# A minibinder against a bacterial 2'-5' RNA ligase family protein

The target was a 2'-5' RNA ligase family protein, or possibly one domain of it, from a candidate division WOR-3 bacterium. Its site combined one face of a helix with a strand and loops near the C terminus.

Target sequence: MSSINFSIIALPKLERELDFIQLRERYAPTLIQLDPHIRITQPWVPAELGEVMMAIEFVSQLRKKLSPLAFSAENWQAAGELIIGPITQGTTELLAIREKITGAEPLSLLKPDIDNALSLILFRVPVDQERARAVAEANRIGRTLGVVDSLILIRTLPDGTWHRVARFPFGVGRVDFYEPLIL

Starting minibinder, 65 residues: MYILRRALDDDGRVVSRNVDEDGDPPEDNDALDLYLEMLLAAGEIPEGRYTPEEAVEIVEDFKRR

Computed backbone of the complex, before any changes:
Amino acid sequence: MSSINFSIIALPKLERELDFIQLRERYAPTLIQLDPHIRITQPWVPAELGEVMMAIEFVSQLRKKLSPLAFSAENWQAAGELIIGPITQGTTELLAIREKITGAEPLSLLKPDIDNALSLILFRVPVDQERARAVAEANRIGRTLGVVDSLILIRTLPDGTWHRVARFPFGVGRVDFYEPLIL
Amino acid sequence: MYILRRALDDDGRVVSRNVDEDGDPPEDNDALDLYLEMLLAAGEIPEGRYTPEEAVEIVEDFKRR
């Protein structure tokens, strides 16, 4: 059981999105979990509101300098209970974003534990035999292309329920704050 | 003048927006816009019009919490 936590992720637009969502519904239909995503930071528990505010302010400025970027993911495999695909194109740009956010001294945000290199996380399957079958099916679906055009700050509850707090579009545009905003 | 309204994003989710007198979202947000939109989303302030002086006071009061 985990605490309420925050993280910065990408929720990319995927070429084969429907195929992977249908796969999740087949193997993990009752689990509350994130849609396919790329972790940018390790989840963290802020000591106070000001820590989340600093992250929001920093990412609000950083995103203005970024452009939508294409990536690819393939070679689906288990990482613990997760099904992941290493990112094989777009790695340099995505790592640069992660480095800028996790290297910002006042924020002290950490890189993800499970993925110092970047992966697309499809979904979690707790049962080993089911997970192995899901991995095999993911590999039959094959490589996906995707686009990252924003970052998302999310809040995750202990039961896995998650909420968008803010969306930071790359380039021109405005930060969206989702109602109800709970920090 | 800051004009704060609730709006829908492309997926139909409720978001907070600063808009100009024509109701169009401005291209740029300053820091004050950012805080006001966040406070609207949190339910700390209502939709409405705020002078720059009111906005500064609201945001500074929030930061002192």

All structures and binding effects were computed, and none was measured experimentally.

In the starting model, the binder's second strand paired with the target backbone at Phe177 and Glu179. The binder's first helix covered the target's Met53, Glu57, Phe177 and Leu181. Each round applied one or two swaps to the running best, initially this design.

## The first helix and the neighbouring strands

In round 1, predicted binding after A41F was weaker. The binder's helical Ala41 had rested against target Phe177 and Leu181, with a backbone hydrogen bond to the latter. The variant could not be placed reliably, so crowding by the ring was only an inference.

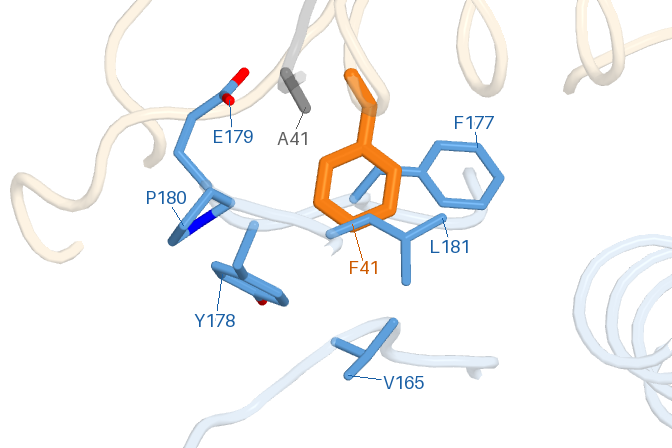
A41F near target Phe177 and Leu181, with the old side chain gray, the new one orange and target residues blue. Only one of the repeated predictions is pictured each time, with dashes for its possible hydrogen bonds; the text counts only contacts that most of the models share.

According to the prediction, round 2's R6D/R13A variant bound about as well as the running best, which was kept. On the binder's first strand, Asp6 turned a salt bridge with target Glu179 into a like-charge pairing. On the second, Ala13 removed a positive charge beside target Arg164 and still touched Tyr178. The effects may have cancelled.

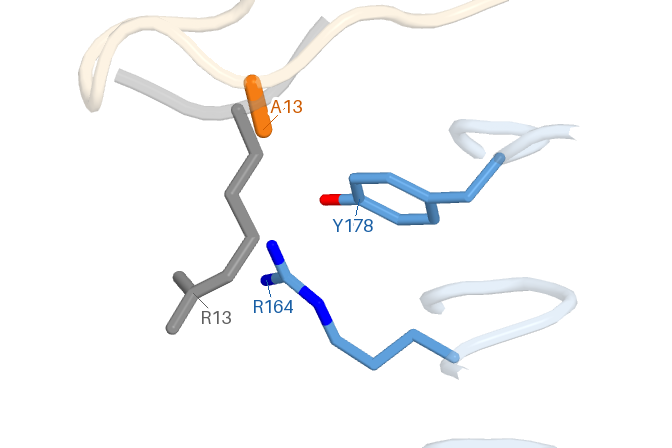
R13A beside target Arg164 and Tyr178.

In round 3, modelled engagement of the target by A41P/F62I waned. The binder's Pro41 shifted toward target Tyr178 and Glu179 and lacked the backbone bond to Leu181. On the binder's second helix, Ile62 kept target Leu49 but lost Met53. Either swap could have been responsible.

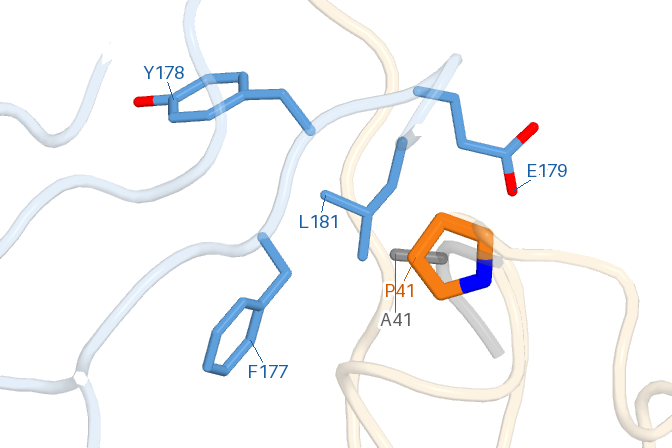
A41P among target Phe177, Tyr178, Glu179 and Leu181.

Binding after round 4's R17Y/M38L was predicted to be far weaker. The binder's strand residue Arg17 had formed a salt bridge with target Asp176, while its helical Met38 lay among target Met53, Phe177 and Leu181. Tyrosine lacks the charge and leucine has less reach, but no trustworthy complex emerged to support either explanation.

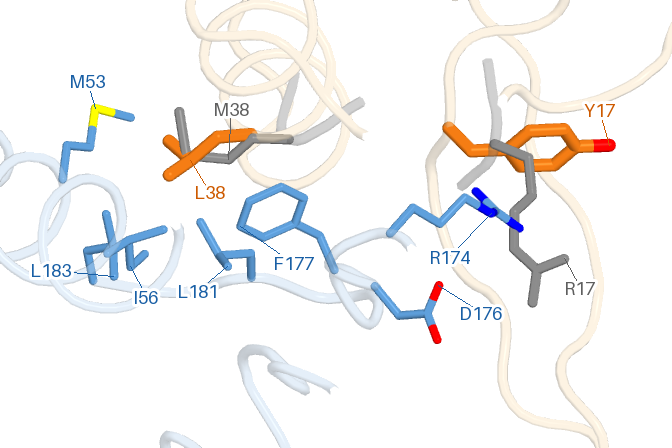
R17Y/M38L with target Met53, Arg174, Asp176, Phe177 and Leu181.

The prediction for round 5 had N29Q/E37Y binding worse than the running best. The binder's loop residue Asn29 had only grazed the target, whereas Gln29 hydrogen-bonded to target Arg63, Lys64 and Val175. Binder Tyr37 leaned on target Phe177, as the glutamate had. These contacts did not explain the decline.

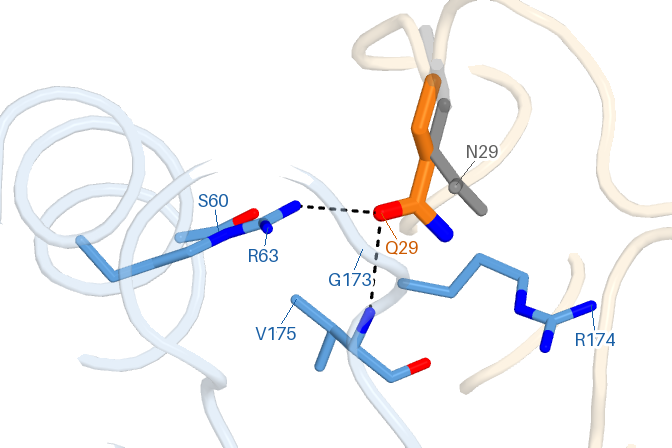
N29Q near target Arg63, Arg174 and Val175.

Computed engagement by R17N/L34N, in round 6, persisted essentially unchanged, and the swaps were not kept. Binder Asn17 gave up the salt bridge to target Asp176 but replaced a like-charge encounter with Arg174 by a hydrogen bond. In the binder's helix, Asn34 traded packing on target Glu57, Ser60 and Val175 for a hydrogen bond to Glu57. The polar gains may have offset the losses.

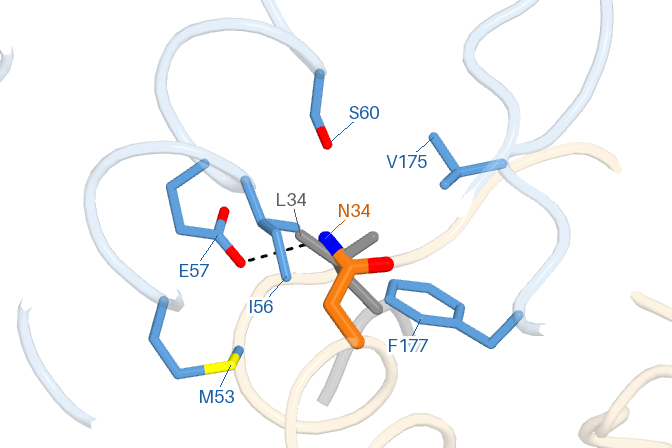
L34N with target Glu57, Ser60, Val175 and Phe177.

In round 7, predicted binding after R6E/M38Y was about the same, leaving the running best in place. Binder Glu6 lost the salt bridge to target Glu179. Binder Tyr38 kept target Met53 and Phe177, and reached Ile56 and Val165 instead of Leu181. This hydrophobic patch apparently had room for a ring.

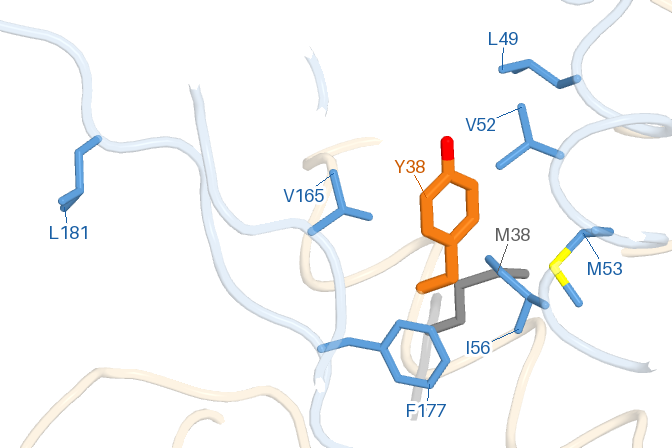
M38Y among target Met53, Ile56, Val165 and Phe177.

According to the prediction, round 8's A41L variant bound worse than the running best. Binder Leu41 spread onto target Tyr178 and Glu179, but its backbone bond to Leu181 disappeared, as did that between binder Val14 and target Glu179. The added bulk probably held the backbones apart.

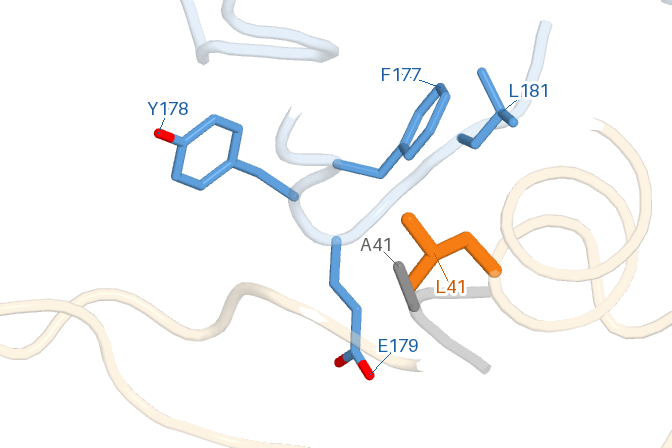
A41L against target Phe177, Tyr178, Glu179 and Leu181.

Modelled engagement by L34I/E37R weakened in round 9. Binder Ile34 retained only target Phe177, losing Glu57, Ser60 and Val175, while binder Arg37 gained a hydrogen bond to the target's Val175 backbone. A β-branched residue may have suited the helix poorly, or arginine may have been unwelcome near target Arg174.

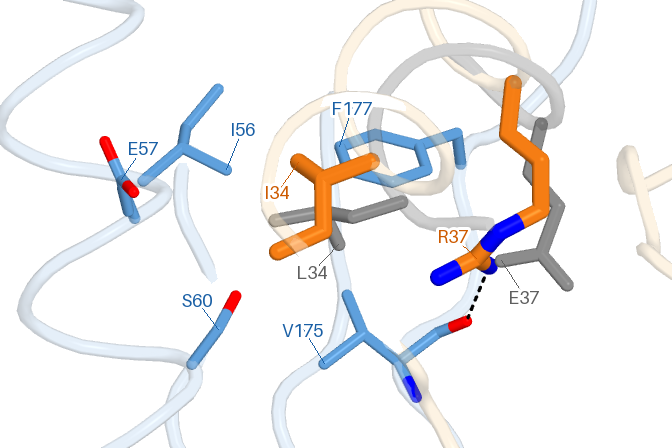
L34I/E37R with target Glu57, Ser60, Val175 and Phe177.

## The binder loop and the helical face

In round 10, predicted binding after N29Q/E37P was stronger, and this variant became the running best. Binder Gln29 only brushed target Arg174, and binder Pro37 sat on target Phe177 as glutamate had, so the contacts offered no clear cause. Comparison with round 5 did show that proline was favored over tyrosine at this position.

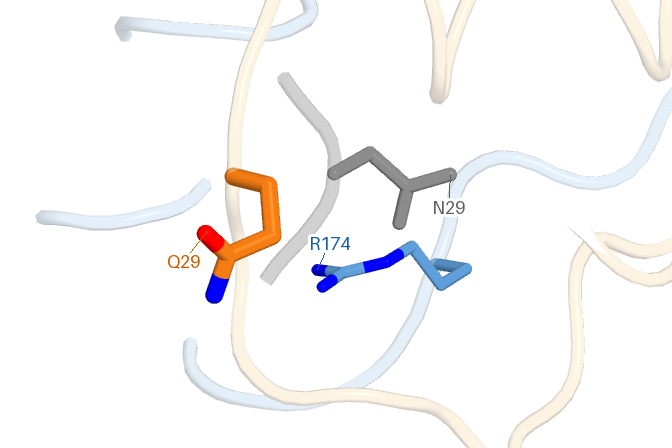
N29Q beside target Arg174, with the old binder laid onto the new pose.

Round 11's V15K/P26L variant was predicted to bind far worse than the running best. The binder's Val15 had lain across target Asp176, Phe177 and Tyr178. Lysine there lost Phe177, and binder Arg17 lost its salt bridge to target Asp176. Binder loop position 26 stayed marginal to the interface, although removing its proline could have loosened the loop.

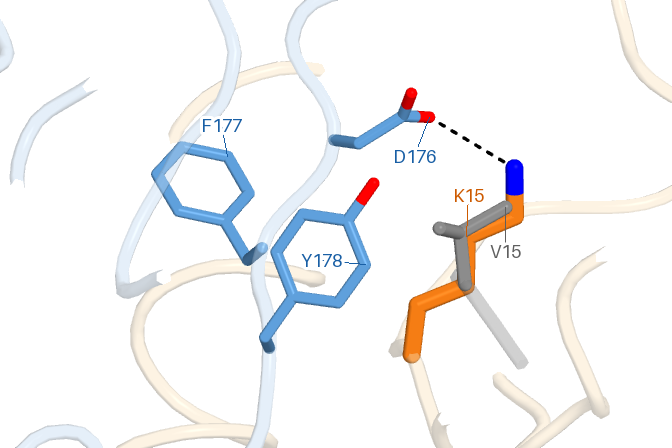
V15K over target Asp176, Phe177 and Tyr178.

In round 12, computed engagement by Y35W intensified, and the swap was carried forward. Binder Trp35 preserved tyrosine's packing on target Met53 and Glu57 and its hydrogen bond to Glu57, while extending onto Met54. Binder Met38 and Leu39 also reached target Ile56 and Met53, respectively. The indole plausibly suited this methionine-rich surface by covering more of it while still offering a hydrogen-bond donor.

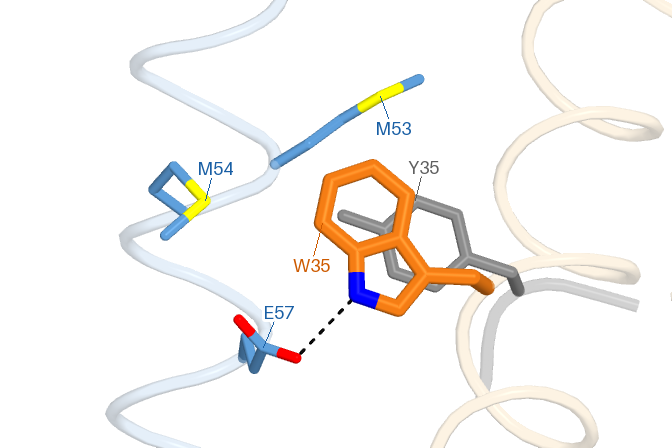
Y35W against target Met53, Met54 and Glu57.

Binding after R17M/A42K, in round 13, was predicted to be much weaker. Binder Arg17 had paired with target Asp176, and binder Ala42 had touched target Leu181. The variant's placement was too uncertain to interpret. Lysine beside a hydrophobic residue was a plausible liability, especially as round 6 had tolerated losing the arginine, but neither swap was tested alone.

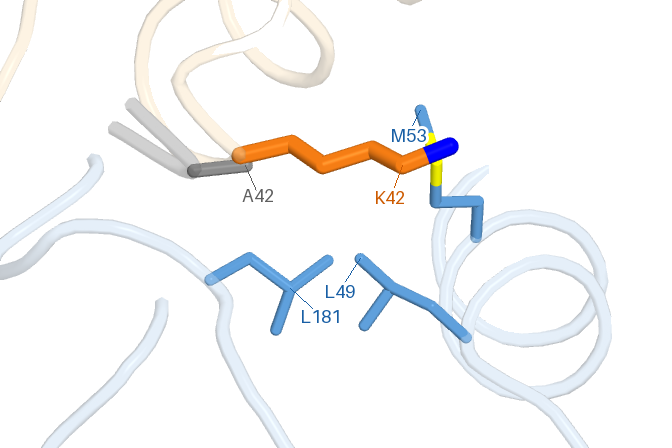
A42K near target Leu49, Met53 and Leu181.

## The second strand and the surroundings of target Phe177

According to the prediction, round 14's R13H/Q29M variant bound far worse than the running best. Binder His13 kept target Tyr178 but no longer reached Arg164. Binder Gln29 had by now been touching target Arg174 and hydrogen-bonding to the Val175 backbone. Methionine, which lacks the side-chain amide, did neither. The two effects could not be separated.

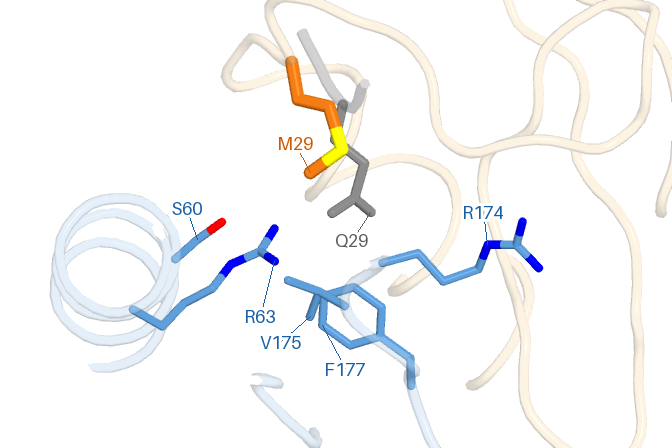
Q29M near target Arg63, Arg174 and Val175.

In round 15, modelled engagement by R13E fell sharply. Reversing the charge near target Arg164 might have seemed attractive, but binder Glu13 touched only target Tyr178, and the new salt bridge to Arg164 came from binder Asp11. Meanwhile, binder Gln29, Trp35 and Met38 lost contacts with target Val175, Glu57 and Ile56, respectively. The binder may have shifted toward its strand at the expense of its loop and helix.

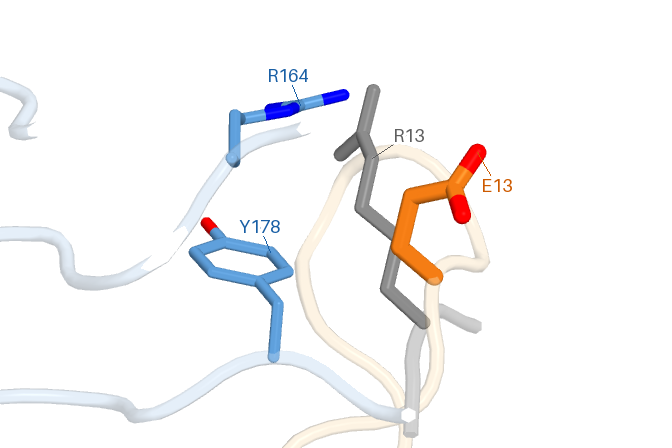
R13E beside target Arg164 and Tyr178.

Predicted binding after round 16's R13E/S16A was weaker. Binder Ala16 kept serine's backbone bond to target Phe177, and binder Glu13 again touched only target Tyr178. The binder's Asp9 and Asp11 both paired with target Arg164, yet the same loop and helix contacts were lost. Alanine seemed to soften the penalty of R13E without removing it.

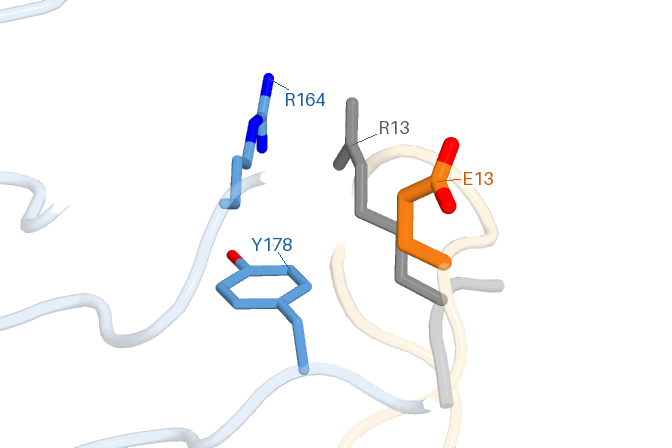
R13E with target Arg164 and Tyr178.

In round 17, A41L was predicted to bind far worse than the running best. Binder Leu41 lost target Leu181 altogether, backbone bond included, and neighbouring binder Ala42 lost it too. As in round 8, the helix apparently needed a small residue here to approach closely.

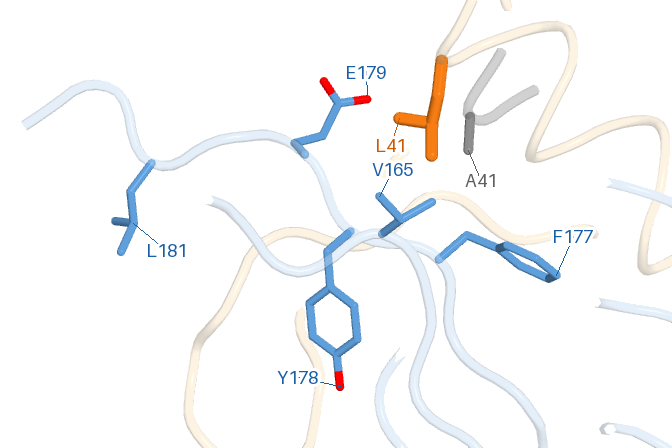
A41L among target Phe177, Tyr178, Glu179 and Leu181.

Computed engagement by round 18's P37E variant strengthened, and it became the running best. The restored binder Glu37 kept proline's contact with target Phe177 and formed a salt bridge with Arg174, which also paired with binder Asp33. Charge complementarity probably helped, as may the return of a residue better suited to a helix.

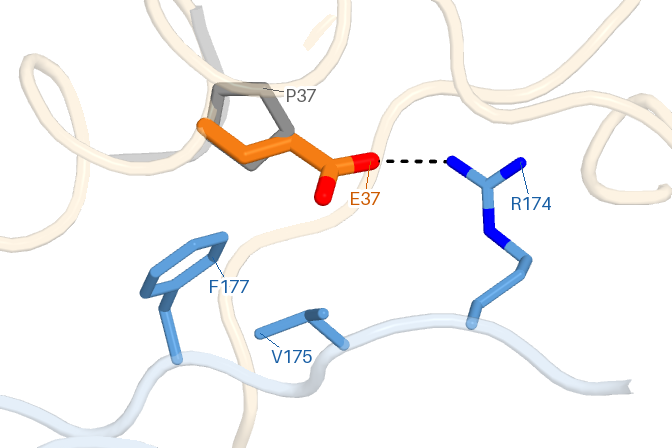
P37E with target Arg174, Val175 and Phe177.

## The whole interface

The best design overall was N29Q/Y35W, with binder position 37 back at its original glutamate. It was predicted to bind far better than the start, with a confidently modelled interface.

Final sequence: MYILRRALDDDGRVVSRNVDEDGDPPEDQDALDLWLEMLLAAGEIPEGRYTPEEAVEIVEDFKRR

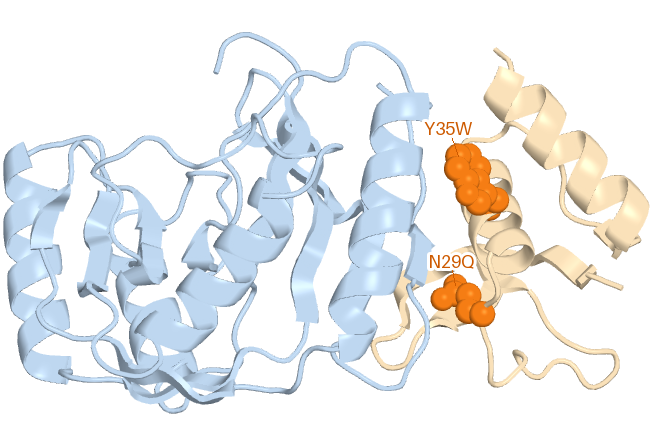
The final complex, with the target pale blue, the binder pale orange and the side chains changed by N29Q/Y35W as orange spheres.

The predictions favored a binder helix presenting Leu34, Trp35 and Met38 to the target surface around Met53, Glu57 and Phe177. Tryptophan at binder position 35 and glutamate at 37, facing target Arg174, each had the support of a single swap. Glutamine at binder position 29 offered an amide to the target's Val175 backbone, though its contribution was never isolated. Binder position 41 did best as alanine, close enough for a backbone bond to target Leu181.

Along the binder's second strand, the favored arrangement kept backbone pairing at position 16, a compact hydrophobic Val15, and Arg13 lying against target Arg164 and Tyr178 despite the like charge. Alanine at 13 was tolerated alongside R6D in the starting design.

The clearest things to avoid in the binder were bulk at 41 and glutamate at 13. Lysine at 15 or 42 and tyrosine or arginine at 37 were also suspect, though seen only in paired swaps. New salt bridges or hydrogen bonds often failed to improve predicted binding when the helix gave up packing in the same variant.